Designing a minibinder against a Myb-like domain protein

The target is a Myb-like domain-containing protein from Pentapetalae, and the sequence used may be a single domain of it. Every structure and outcome below is a prediction from a structural model, plausible but not verified by measurement.

Target sequence: MASMSSHGSGTWTVTQNKAFEKALAVYDQDTPDRWLNVAKAVGGKTAEEVKRHYALLVEDVKFIESGQVPFPYRTSGGGNQG

Starting binder, 64 residues: NQIEQIEAEIEELLKTIKSDKAKIILKILQKKVEKVKKSDASEQKEQKLVKIAERYIKYVKAAN

Backbone model:
Amino acid sequence: MASMSSHGSGTWTVTQNKAFEKALAVYDQDTPDRWLNVAKAVGGKTAEEVKRHYALLVEDVKFIESGQVPFPYRTSGGGNQG
Amino acid sequence: NQIEQIEAEIEELLKTIKSDKAKIILKILQKKVEKVKKSDASEQKEQKLVKIAERYIKYVKAAN
């Protein structure tokens, strides 16, 4: 369909996500070049898109801060939800 | 005191954790800890950080 306009729109492949996570572990300081370097490592995404993707990751991390962990946790406190 | 213990645990985990996602989460926590230390935060703010850090560490260990 409109392939030239969907580049970096909001869908991320498994490969792009793996590259993103790897690049973030390397470029971990808030330098002017941080997001450009991450984007170069990911491929197919702009610096703005990778910065937005990081912001979404940070939002997901908020569940950890609240104690609402999507991965297994020890018990559900005797509730039937776990 | 507790903040220093958390910093030490983060550094130890970063040496042993292989998952890039887990490393990113630990580094997010590490920056939060640095900010609190540098700001001469109140004891209440430090205790809140300790609770958050325990959750991050638990999550990272479960994901490892």
């Amino acid at each position: 369909m409109a392939s030239m306009s969907s580049h970096g729109s909001g869908t991320w492949t498994v490969t792009q996500n793996k590259a993103f996570e790897k690049a973030l572990a390397v470029y971990d300081q808030d330098t002017p070049d941080r997001w450009l370097n991450v984007a170069k490592a990911v491929g197919g995404k702009t610096a703005e898109e990778v910065k937005r993707h990081y912001a979404l990751l940070v939002e997901d991390v908020k569940f950890i801060e609240s104690g609402q962990v999507p991965f297994p946790y020890r018990t559900s406190g005797g509730g039937n939800q776990g | 005191n507790q903040i220093e213990q958390i910093e030490a645990e983060i550094e130890e985990l970063l040496k042993t954790i292989k998952s890039d996602k887990a490393k990113i989460i630990l580094k997010i926590l590490q920056k939060k800890v640095e900010k609190v230390k540098k700001s001469d935060a109140s004891e209440q703010k430090e205790q809140k950080l300790v609770k958050i850090a325990e959750r991050y560490i638990k999550y990272v260990k479960a994901a490892n």

The binder has three helices and meets the target with the second and third. On helix 2, binder D20 and I24 lie against the target stretch from E21 to L24, while binder I25 touches target V61 and I64. Binder K27 forms a salt bridge with target D28, binder K31 hydrogen-bonds to that residue's backbone, and binder K32 pairs with target E65. On helix 3, binder I52, R55 and Y56 gather around the same E65, and binder Y59 rests on target I64 and the loop residues V69, P70 and F71. All substitutions are in the binder, and each design is made from the current lead, initially this starting design.

1. The first design is K21R+K31L+I52V+Y59R. Binder K21 grazes target E21, K31 bonds to the target D28 backbone, I52 touches target E65, and Y59 covers target I64 and the nearby loop. Predicted binding is reduced. The model cannot place the binder reliably, but losing a hydrogen-bond donor and putting a charge on a nonpolar patch are both plausible costs.

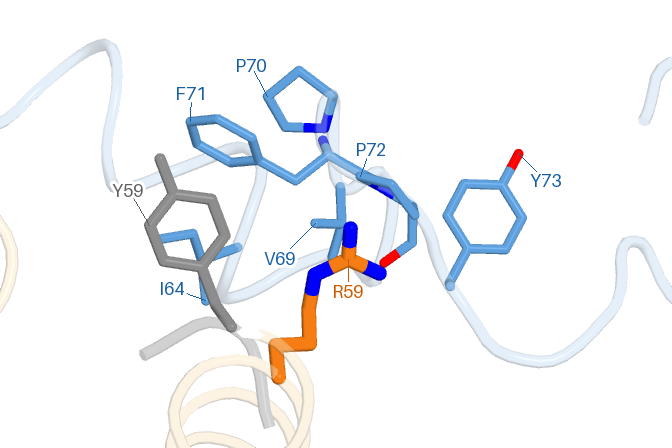
Y59R laid onto the earlier pose near target I64, V69, P70 and F71, with the old side chain gray, the new one orange and target residues blue. Here and below, any dashes link polar atoms that lie close in one sampled model; some don't hold up in repeat predictions, and the text doesn't count them.

2. K32R+R55Y+K58D alters the lysine paired with target E65, the arginine that touches target I64, E65 and G67, and a lysine with no steady partner. The design ranks worse, and its pose is uncertain. Tyrosine may be unable to reproduce the hydrogen bond from binder R55 to the target E65 backbone.

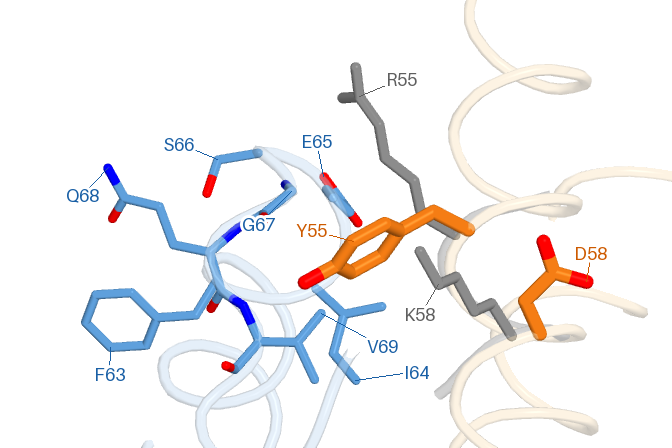
R55Y and K58D overlaid on the earlier pose, beside target F63 through V69.

3. In K21G+I24L, the outgoing lysine only brushes target E21, while the isoleucine sits against target E21 and L24. This pair underperforms in silico, with no dependable pose. Glycine tends to destabilize helices, and leucine branches differently from isoleucine, so either could be responsible.

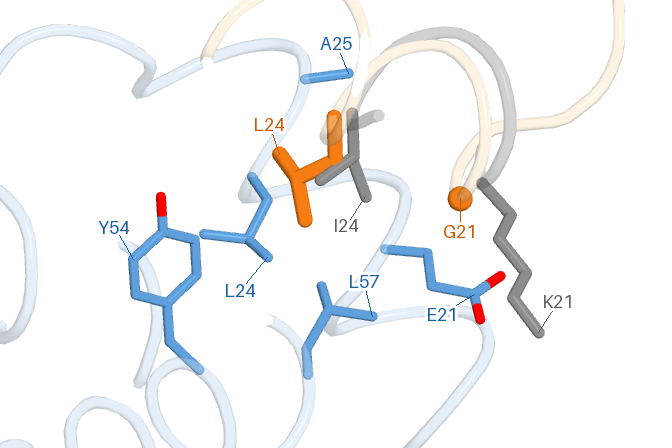
I24L and K21G placed on the earlier pose, near target E21, L24 and A25.

4. K21H+I24M revisits the same binder residues, which face target E21 and L24. It is predicted to bind more weakly. No clear placement emerges, though methionine may be too long for a site so close to the target helix.

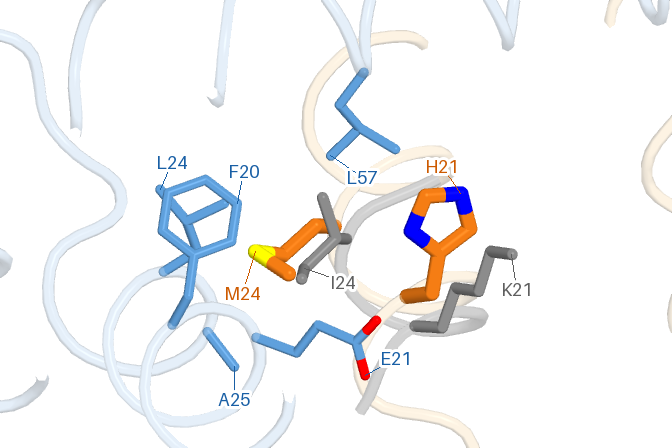
I24M and K21H on the earlier pose, with target F20, E21, L24 and A25.

5. K21R+K23I+I24V+R55N changes those two positions again, along with binder K23, which has no steady contact, and R55, which lies on target I64, E65 and G67. Predicted binding is improved, and this becomes the current lead. Binder R21 forms a salt bridge with target E21, I23 reaches target A25, and V24 adds target A25 to the contacts isoleucine made. Binder N55 keeps the hydrogen bond to the target E65 backbone. Smaller side chains at 24 and 55 may let the helices settle closer, but the four substitutions cannot be separated.

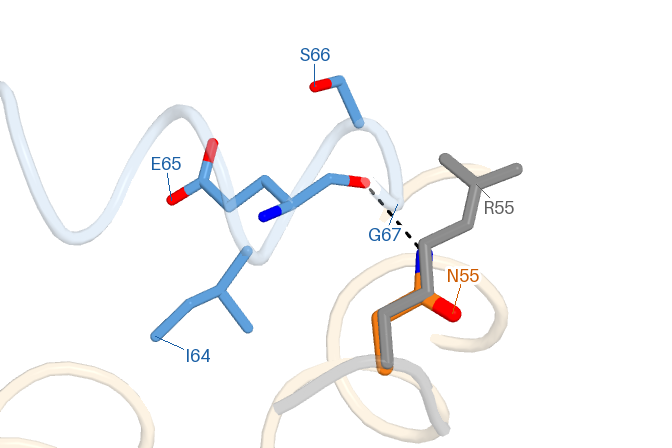
R55N beside target I64, E65, S66 and G67.

6. Next comes I28F+K31H+N55F. In the current lead, binder I28 touches target Y54, and N55 meets target I64 and the E65 backbone. Binder K31 bonds to the target D28 backbone and pairs with target D30, despite the like charge of target R34 nearby. The design ranks far worse and has no reliable pose. The new rings may crowd the interface, and histidine probably lacks the reach and charge of lysine.

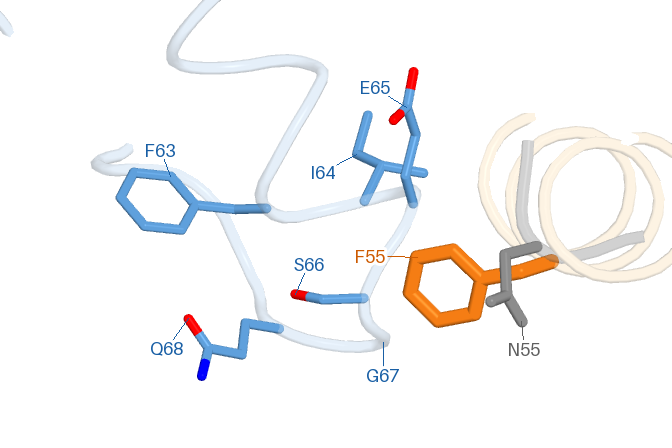
N55F superimposed on the earlier pose, alongside target F63 through Q68.

7. I23A+K27H+K31H replaces an isoleucine touching target A25 and the lysines paired with target D28 and D30. It is predicted to weaken binding. Binder A23 and H31 make no steady contact, and H27 only leans on target A25. The lost salt bridges are a likely cause, since histidine is short and mostly uncharged at neutral pH.

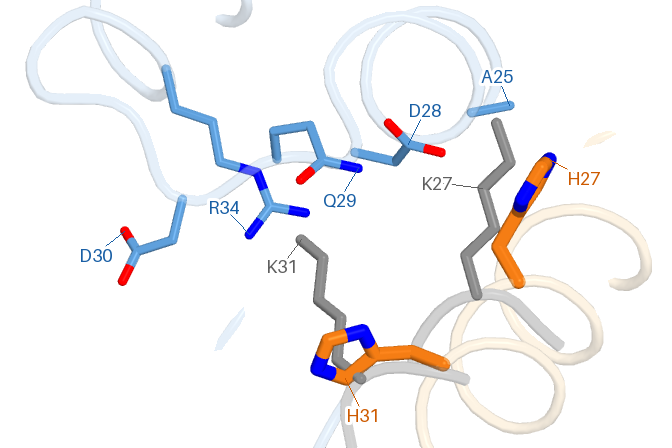
K27H and K31H near target A25, D28, D30 and R34.

8. With R21N+K31E, the residues exchanged are the binder's salt-bridge partners for target E21 and D30. Predicted binding is greatly reduced, and the model settles on no pose. A reasonable inference is that this acidic surface loses favorable positive charges and repels the new glutamate.

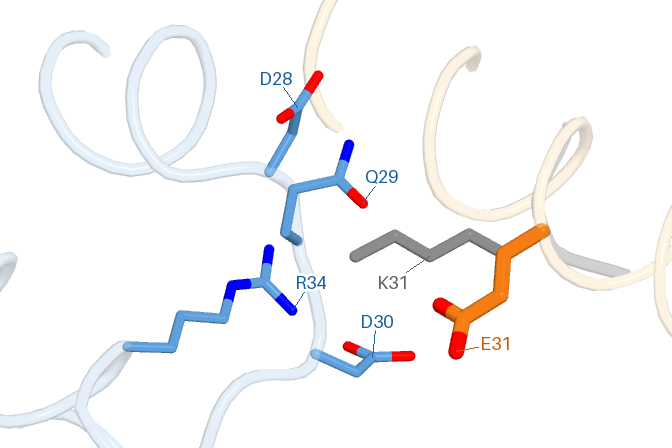
K31E set onto the earlier pose, facing target D28, Q29, D30 and R34.

9. K27Y+K31Y+N55Y puts tyrosine in place of residues that hydrogen-bond to the target backbone at A25, D28 and E65, respectively. The design underperforms by a wide margin in silico. Its placement is unresolved, but rigid, neutral rings seem poor stand-ins for flexible lysines and a compact asparagine.

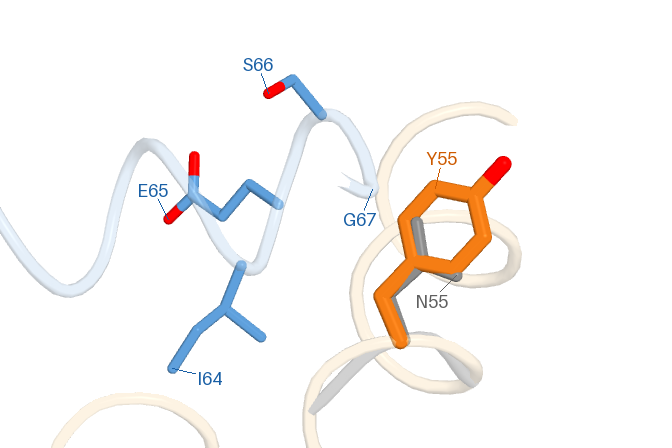
N55Y on the earlier pose, next to target I64 through G67.

10. Q2E+E7Q+I10T falls entirely in binder helix 1, where none of the three has a steady target contact. Predicted binding is essentially unchanged, so the current lead stays. The new residues also find no partners, which fits the result, although binder V24 loses its contact with target E21.

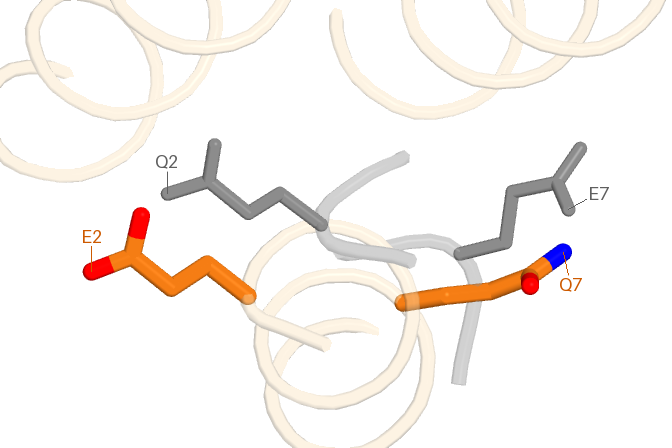
Q2E and E7Q, with no target residue close enough to draw.

11. D20Y+Q44R+Q47R changes an aspartate lying against target E21 and K22, plus two helix 3 glutamines without steady contacts. It outperforms the current lead in silico and takes its place. Binder Y20 touches the same target residues, and neither arginine engages the target. Binder I23 eases off target A25, as V24 does from target E21. Tyrosine may cover the nonpolar stems of target E21 and K22 better while removing a charge repulsion, though the arginines could contribute indirectly.

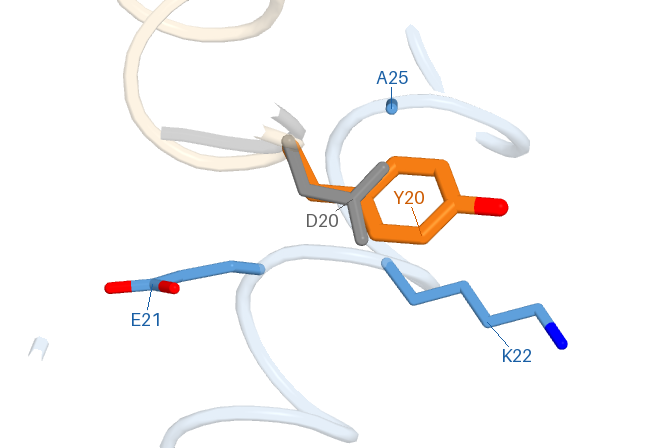
D20Y with target E21, K22 and A25.

12. The next design is R21L+I23E+K31Y+N55I. Binder R21 now bridges to target E21 and D60, I23 skims target A25, and K31 and N55 bond to the target backbone at D28 and E65. It is predicted to bind far more weakly, and no trustworthy pose is found. Leucine and isoleucine side chains cannot make the polar contacts they replace, which may account for much of the loss.

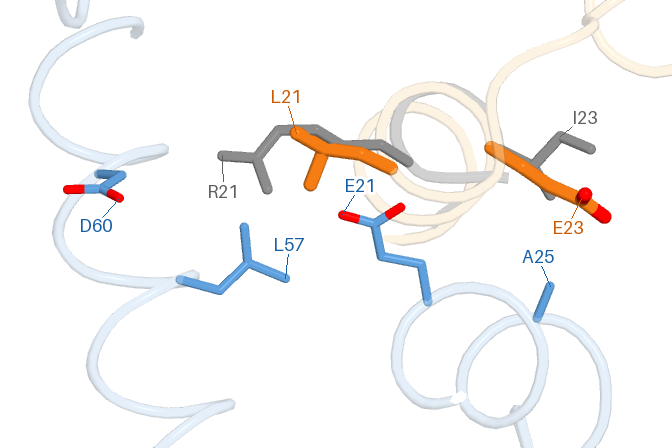
R21L and I23E near target E21, A25, L57 and D60.

13. I3L+Y20E+V24I+N55R restores the starting residues at 24 and 55 alongside two other substitutions. Binder I3 has no steady contact, Y20 covers target E21 and K22, V24 meets target L24 and A25, and N55 sits at target E65 and G67. The result ranks far worse, with an uncertain pose. The glutamate may be repelled by target E21, and the larger residues at 24 and 55 may undo a close fit.

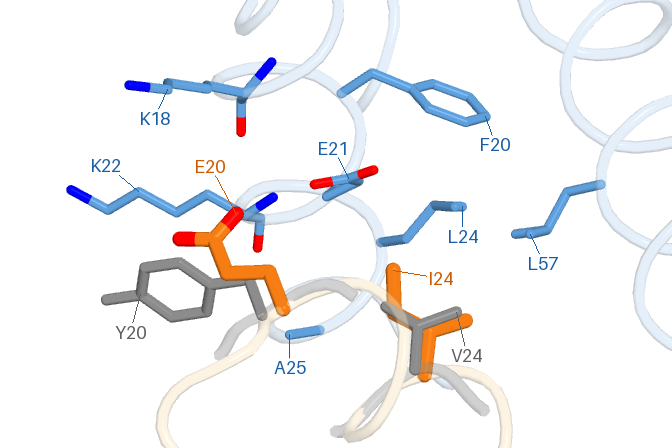
V24I and Y20E overlaid on the earlier pose, near target E21, K22, L24 and A25.

14. Y20D+R21K returns two binder positions to their starting residues, replacing the tyrosine on target E21 and K22 and the arginine paired with target E21 and D60. Predicted binding is reduced. Binder D20 keeps the same neighbors, but K21 touches target E21 without forming either salt bridge. Arginine's broad charged group may span the acids in a way lysine cannot, although losing the ring could also matter.

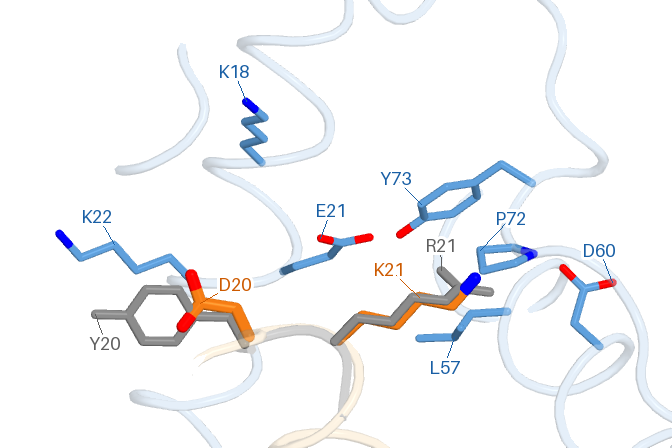
R21K and Y20D among target E21, K22, D60 and P72.

15. K38A+K58R exchanges lysines in binder helices 2 and 3, neither in steady contact with the target. The design is predicted to bind much more tightly and becomes the current lead. Neither new residue has a steady contact either, and the only gain is binder R21 reaching target P72. The contacts do not explain so large an effect.

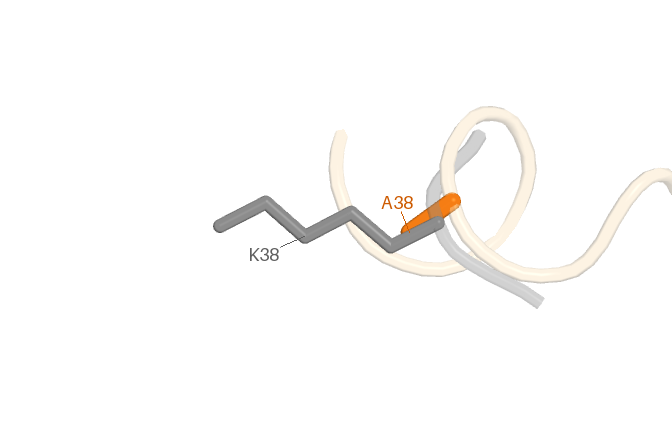
K38A, with no target residue near enough to show.

16. In I6V+K15R+Y20D+E34R, only binder Y20 starts with steady contacts, on target E21 and K22. Predicted binding is sharply reduced. Binder D20 retains those neighbors, but the pose shifts: binder R21 loses target D60 and P72, I25 trades target I64 for F71, and I28 picks up target Y54 and L57. Tyrosine may help hold helix 2 in position, though the other substitutions could share the blame.

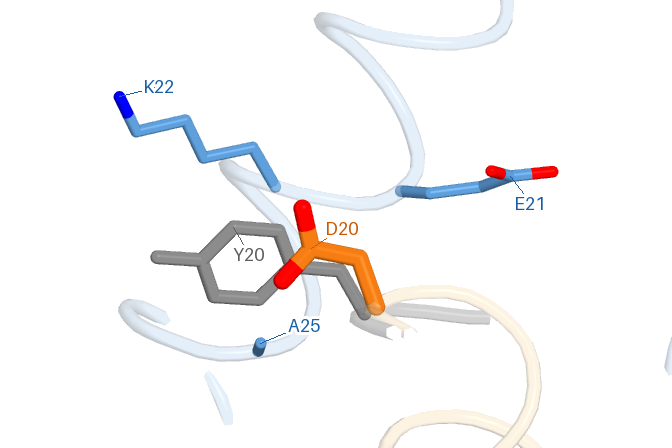
Y20D beside target E21, K22 and A25.

17. S19N+E34R+V60A alters a binder loop, helix 2 and helix 3, all at sites without steady target contacts. It ranks worse. The new residues remain unengaged, while binder I23 gains target A25, R21 loses target P72, and N55 no longer rests against target E65. An indirect change in the binder's own packing is possible, but the cause is unclear.

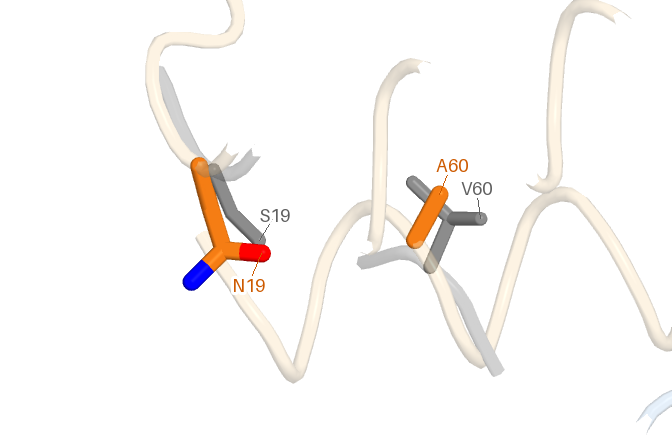
S19N and V60A, with no target residue in drawing range.

18. I23M+V24A+Y59F acts on binder I23, which grazes target A25, V24, which meets target E21, L24 and A25, and Y59, which lies on target I64 and P70. The combination is predicted to weaken binding greatly. Binder M23 reaches target A25, A24 keeps only target L24, and F59 lies on target V69, P70 and Y73, away from I64. Despite some gains elsewhere, binder N55 loses its hold on target E65, and R21 leaves target P72. Alanine may underfill its site, and the altered ring contacts may disturb helix 3.

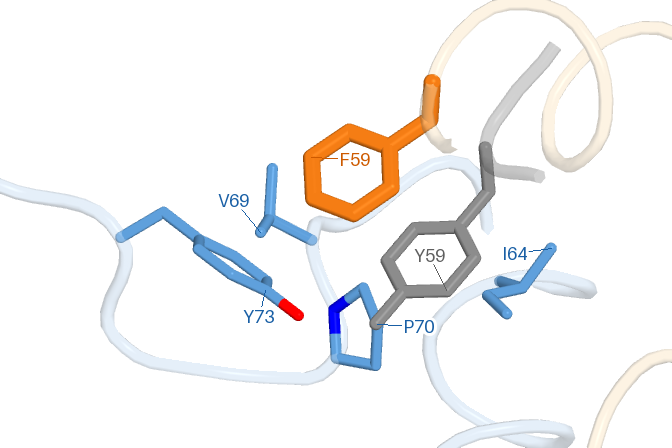
Y59F with target I64, V69, P70 and Y73.

The best design overall is design 15, which ranks far better than the start and has a confidently predicted interface. It carries D20Y+K21R+K23I+I24V+K38A+Q44R+Q47R+R55N+K58R.

Final sequence: NQIEQIEAEIEELLKTIKSYRAIVILKILQKKVEKVKASDASERKERKLVKIAENYIRYVKAAN

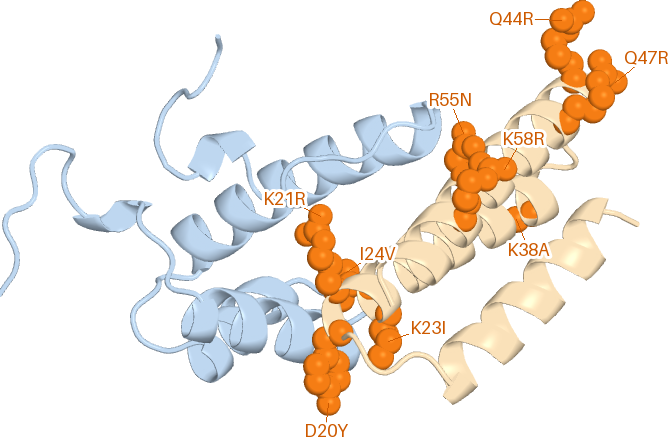
The whole final complex, with the target pale blue, the binder pale orange and side chains that differ from the start as orange spheres.

The predictions favor a binder that meets this target's acids with long, positive side chains: arginine at 21 for target E21 and D60, and lysines at 27, 31 and 32 for target D28, D30 and E65. They favor tyrosine at 20 over target E21 and K22, a compact valine at 24 against target L24 and A25, and asparagine at 55 to bond with the target E65 backbone. Binder I25, I28, I52, Y56 and Y59 supply nonpolar and aromatic cover for target V61, I64, E65 and P70. Binder A38 and R58 are favored as a pair, for reasons the contacts leave open.

Because substitutions always come in groups, each single-position preference is an inference. Within that limit, the predictions argue against an acid at binder position 20, a residue larger or smaller than valine at 24, bulky or nonpolar residues at 55, and replacing Y59. The most often repeated pattern is at 31, where every design that gives up the lysine ranks worse.